# Fitting a nanobody to a Flavobacterium DUF3892 protein

The target is a protein from Flavobacterium containing DUF3892, a domain of unknown function. The site spans several strands and their neighboring loops, mixing aromatic, aliphatic and polar side chains.

Target sequence: MERYYISQVRKDIHGVVTDVMLHFSNSQTLSIIGIKNTAFVIQLINSGNSVYTMIWGYPTWHSGAEVSVVRSADGRSYLRTNRNQNDRDNLDNLFPLQN

Starting nanobody: QVQLVESGGGLVQAGGSLRLSCAVSGRTFNLFLSGWFRQAPGKEREFVATIDSFNIMILYADSVKGRFTISRDTAKNMVFLQMNSLKIEDTALYYCAVSGTIQFNGIGKAEQYQYWGQGTQVTVSS

Every structure and binding verdict here is computed, and none is measured. Numbering runs sequentially along each chain, without an antibody scheme. Substitutions are always in the nanobody, and each mutant is built on and compared with the baseline, the best design so far.

## The three binding loops

The starting nanobody has no reliable predicted placement, so its residues have no contacts to assign. The first mutant combines F54Y and M57I in CDR2 with G100W in CDR3. It is inferior by the score. Even with an added indole ring, its position stays uncertain.

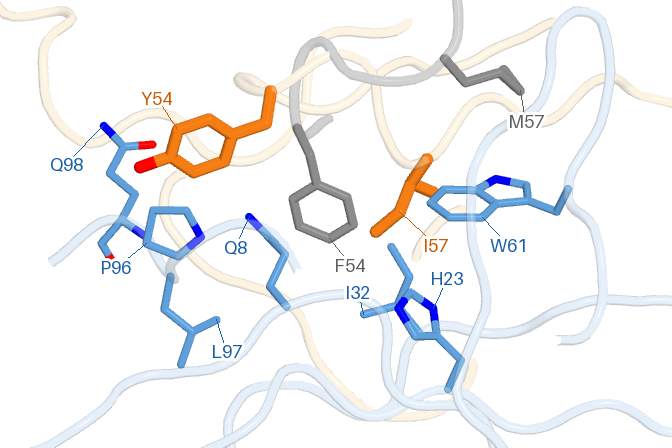
F54Y and M57I near target Q8, H23, I32 and W61, with old side chains gray, new ones orange and target residues blue. Here and below, any dashes link polar atoms that lie close in one sampled model; the text follows the consensus of the predictions, so the two can differ.

F32L in CDR1, I56L in CDR2 and F104G in CDR3 remove two rings and move a branch point. The model finds binding less likely. No clear pose emerges to explain why.

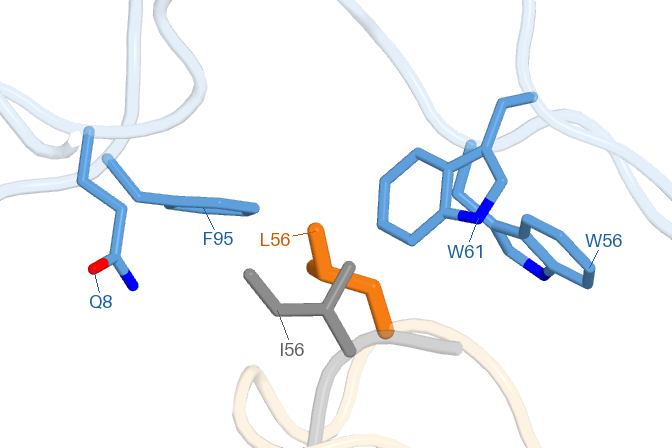
I56L beside target Q8, W56, W61 and F95.

F54Y returns with L59S, adding two hydroxyls to CDR2. The result ranks below the baseline, again without a settled placement.

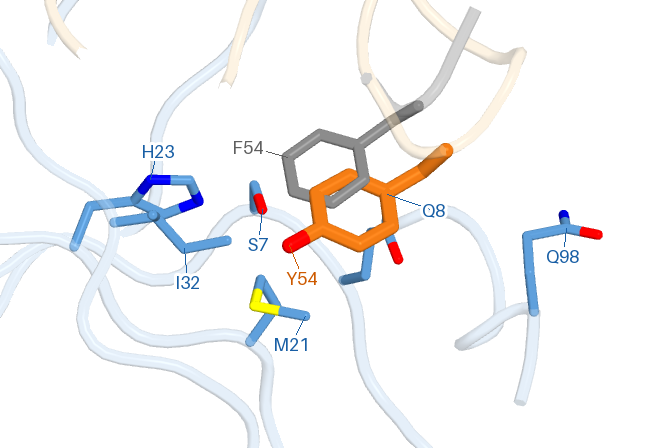
F54Y beside target Q8, M21, H23 and I32.

Also in CDR2, M57E introduces a negative charge while I58V trims a methyl group. By the score this pair is inferior, and the model still cannot position the nanobody.

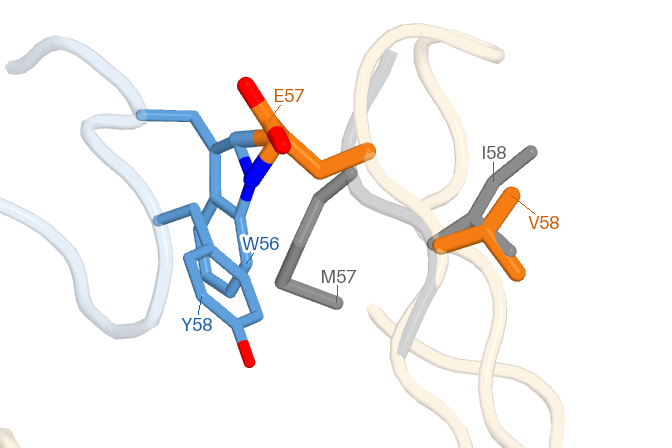
M57E and I58V near target W56 and Y58, with the old binder overlaid on the new pose.

In CDR3, G100A restricts a flexible backbone and I102T makes a hydrophobic position polar. Predicted binding becomes less likely, with no dependable contacts to interpret.

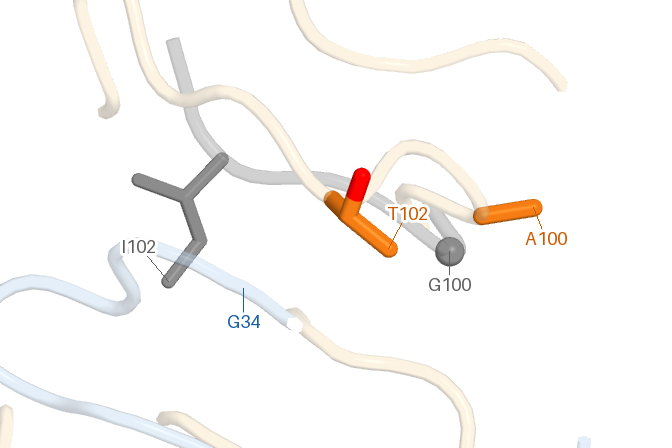
I102T and G100A with target G34, the old binder overlaid on the new pose.

L31F and F32L exchange neighboring side chains in CDR1. The exchange scores worse and leaves the pose unresolved, so the starting sequence remains the baseline.

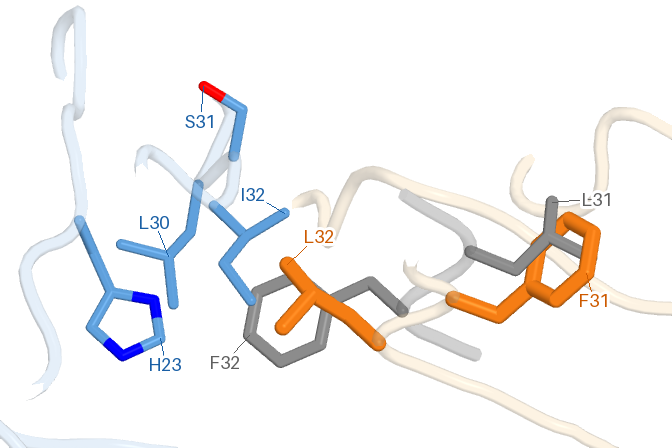
F32L and L31F near target H23, L30, S31 and I32.

## CDR3 and CDR1

G100Y, Q103R and G106N replace two CDR3 glycines and add a positive charge. The modelled interface improves greatly, and all three carry forward. A confident pose appears: R103 rests against target T29, Y100 grazes target L30 and S31, and N106 has no consistent partner. Losing two glycines may stiffen the loop, though no single substitution can take the credit.

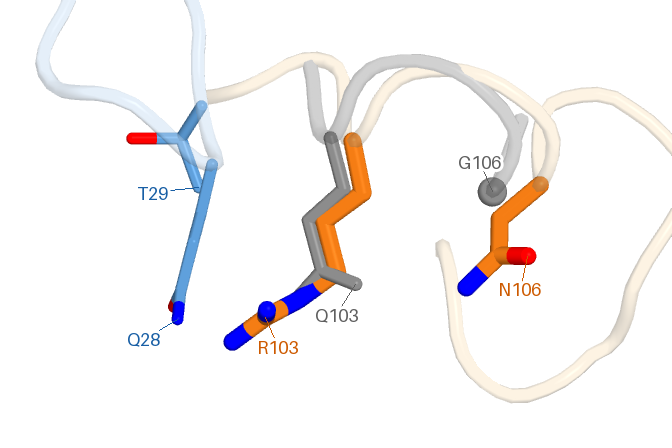
Q103R and G106N with target Q28 and T29.

F29S and S34T alter two CDR1 residues with no persistent target contact. This mutant is more likely to bind, by the model, and becomes the baseline. Neither new residue engages the target, so the effect is presumably indirect. Binder M57, K65 and I102 gain packing on target M54, Y58 and L30, respectively. Meanwhile, binder N30 loses a hydrogen bond to target I32, and binder I56 and F104 come away from target W61 and L30.

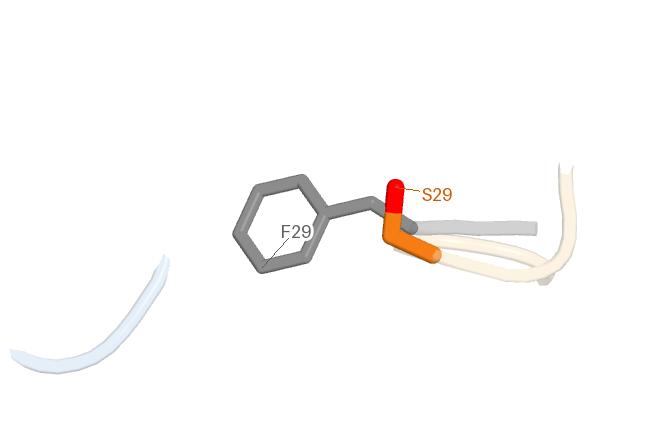
F29S, with no target residue close enough to draw.

## CDR2 and its neighbors

N30R, F54N and T101I change one residue in each loop. Binder N30 lies against target I32, F54 against target Q8, M21, H23 and I32, and T101 against target T29. The modelled interface deteriorates sharply. The pose shifts, R30 and I101 make only glancing contacts, and N54 keeps just target M21. A small amide probably cannot cover the surface that the phenyl ring did, although the other substitutions may share the blame.

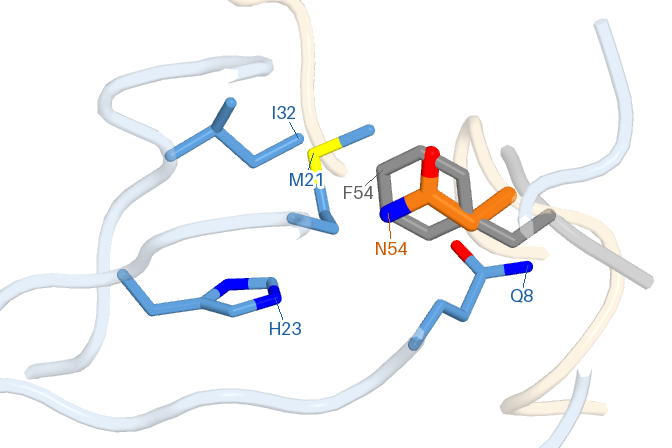
F54N among target Q8, M21, H23 and I32.

S53P and L59R both fall in CDR2, where S53 brushes target I32 and L59 sits against target W56, Y58 and P59. The mutant is far inferior by the score. Its pose is no longer reliable: proline may distort the loop, or a charged arginine may suit that ring-rich patch poorly.

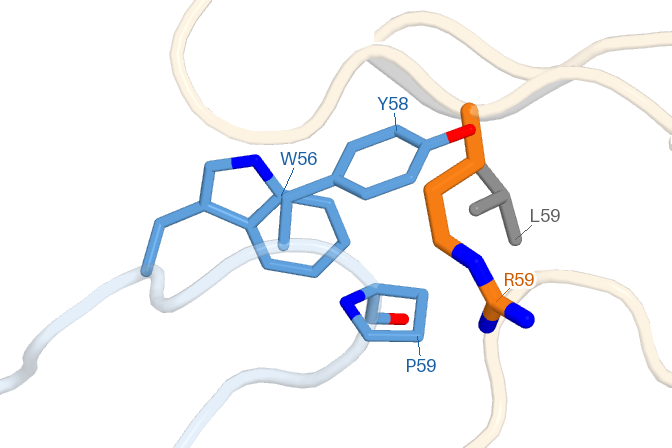
L59R near target W56, Y58 and P59, with the mutant overlaid on the earlier pose.

## Around target L30 and W61

F104L and Q112D change CDR3, where F104 only skims target W61 and Q112 has no regular contact. The modelled interface improves, and both substitutions join the baseline. L104 nestles among target Y5, L30, M54, W61, H62 and S63, while D112 stays unengaged. Binder D52 gains a hydrogen bond to target W61, binder I56 returns to that ring, and binder T101 reaches target L30, though a few contacts elsewhere lapse. Leucine's compact, branched shape seems the likelier cause.

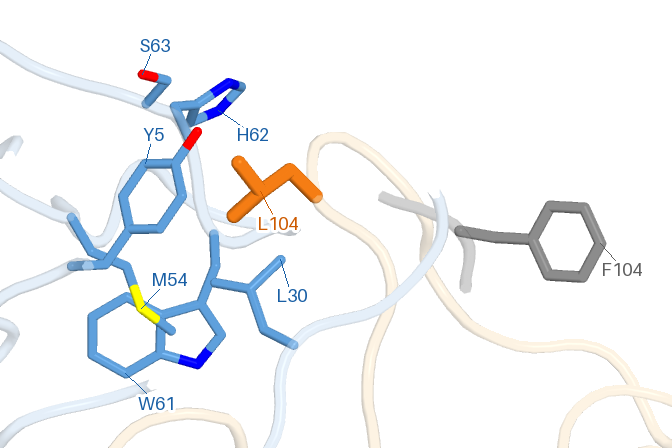
F104L among target Y5, L30, M54, W61, H62 and S63, with the old binder overlaid on the new pose.

I56K, L59M and L104V alter three hydrophobic contacts. I56 touches target Q8, W56, W61 and F95, L59 touches target Y58 and P59, and L104 fills the pocket just described. By the model, binding is much less likely. The confident pose disappears, perhaps because lysine brings charge among aromatic rings or valine is too short for the pocket.

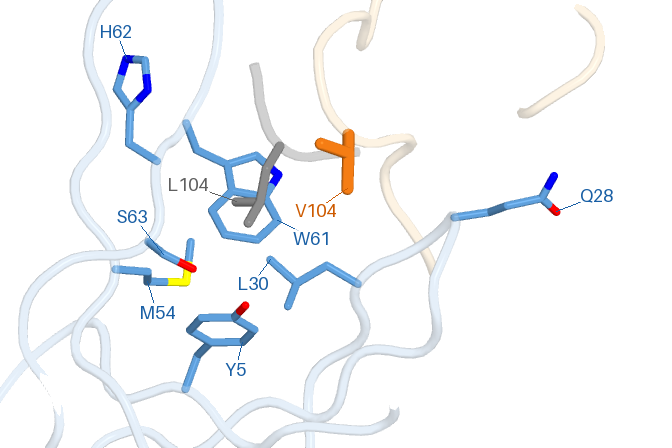
L104V near target Y5, L30, M54 and W61.

I102V and R103K are conservative substitutions. I102 makes a backbone-to-backbone hydrogen bond with target L30 and leans on target W61, while R103 bonds to the backbone of target Q28 and lies along target T29. The modelled interface deteriorates. V102 keeps the backbone bond but loses the ring, K103 hardly meets either partner, and binder D52 loses its bond to target W61. Valine probably lacks the reach, and lysine lacks arginine's broad hydrogen-bonding head.

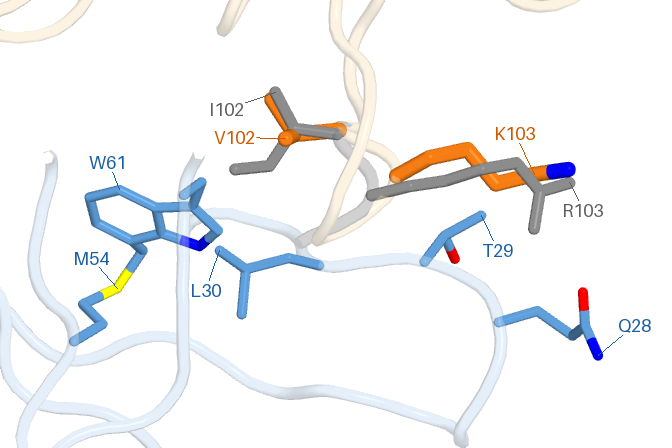
I102V and R103K beside target Q28, T29, L30 and W61.

Y100G and L104F restore two starting residues. Y100 only brushes target L30, S31 and I32, whereas L104 occupies its pocket. The score falls steeply. G100 keeps the same faint contacts, and F104 reaches most of the pocket but misses target M54. Hydrogen bonds from binder D52 and R103 vanish, while binder N105 and I107 find new contacts. Glycine may loosen the loop, or the rigid ring may seat it differently.

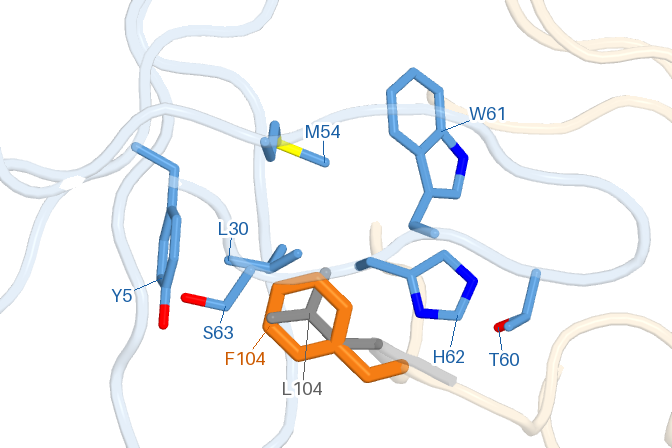
L104F among target Y5, L30, M54, W61 and H62.

Next come N30G, I56F and I102W. N30 rests on target I32 and bonds to its backbone, while both isoleucines touch target W61. This mutant is far less likely to bind, by the model. It has no trustworthy placement, plausibly because two larger rings crowd that tryptophan while glycine gives up a hydrogen bond.

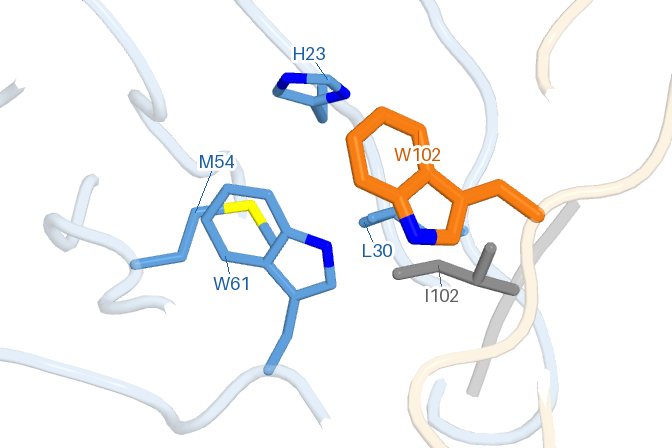
I102W near target H23, L30, M54 and W61.

I102L reshapes the residue touching target L30 and W61, and N106S shortens one that grazes target T60. The score is essentially unchanged, and the baseline stays. L102 preserves both interactions, suggesting that either isomer fits, and S106 remains peripheral. Binder R103 moves its hydrogen bond to target T29, and the backbone of binder L104 pairs with target Q28.

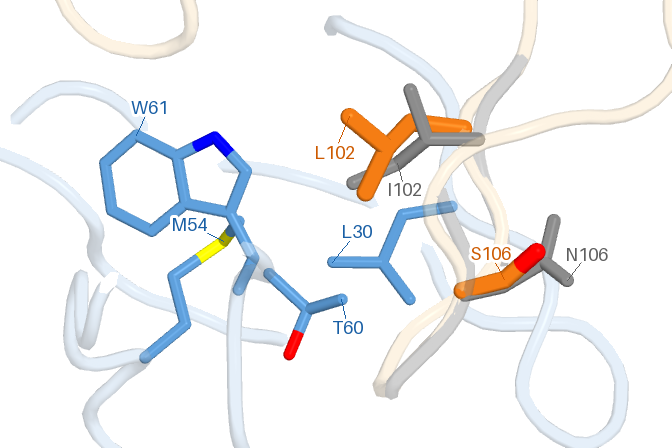
I102L and N106S near target L30, T60 and W61.

R103N, L104M and N105Q change consecutive residues. R103 engages target Q28 and T29, L104 sits in its pocket, and N105 bonds to target H62 and, backbone to backbone, to target W61. The modelled interface deteriorates. M104 retains only target L30 and W61, while N103 and Q105 lose their predecessors' hydrogen bonds. Binder D52 and I56 also let go of target W61, despite a few gains elsewhere. Side-chain length and shape appear to matter throughout this stretch.

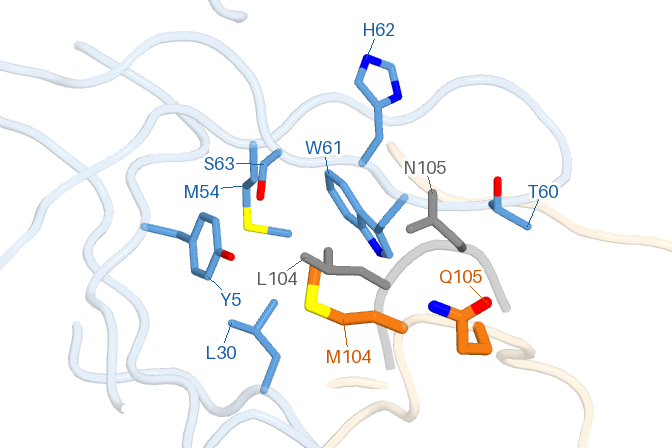
L104M and N105Q near target Y5, L30, W61 and H62.

## The whole interface

The best design carries F29S, S34T, G100Y, Q103R, F104L, G106N and Q112D. It is far superior to the start by the score, with a confidently predicted interface.

Final nanobody: QVQLVESGGGLVQAGGSLRLSCAVSGRTSNLFLTGWFRQAPGKEREFVATIDSFNIMILYADSVKGRFTISRDTAKNMVFLQMNSLKIEDTALYYCAVSYTIRLNNIGKAEDYQYWGQGTQVTVSS

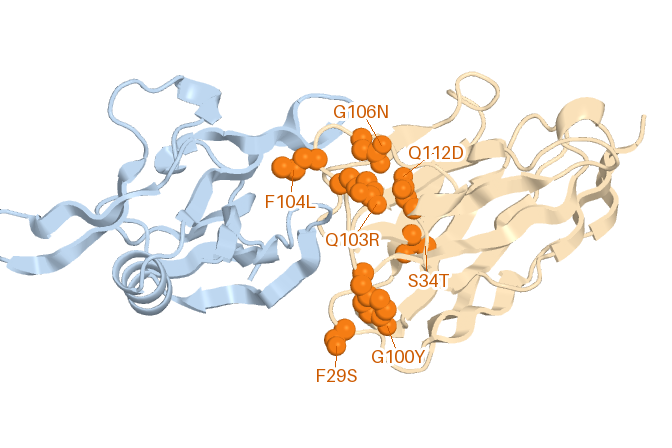
The final complex, with the target pale blue, the binder pale orange and substituted side chains as orange spheres.

The predictions favor a CDR3 that hydrogen-bonds to the backbone of target L30 and W61 and packs between them. That means isoleucine or leucine at binder 102 and leucine at 104, flanked by arginine at 103 for target Q28 and T29 and asparagine at 105 for target H62. Tyrosine at 100 may help shape the loop.

The other loops complete the modelled grip. Binder F32 and F54 lay aromatic rings against target H23 and I32, and binder N30 and D52 supply hydrogen bonds. Hydrophobic I56, M57 and L59 on the binder cover the patch formed by target W56, Y58, P59 and W61.

Substitutions were tested in groups, so individual preferences remain inferences. Still, the predictions argue against positive charge at binder 56 or 59, larger rings at 56 or 102, a small polar residue at 54, glycine at 100, and valine at 102 or 104.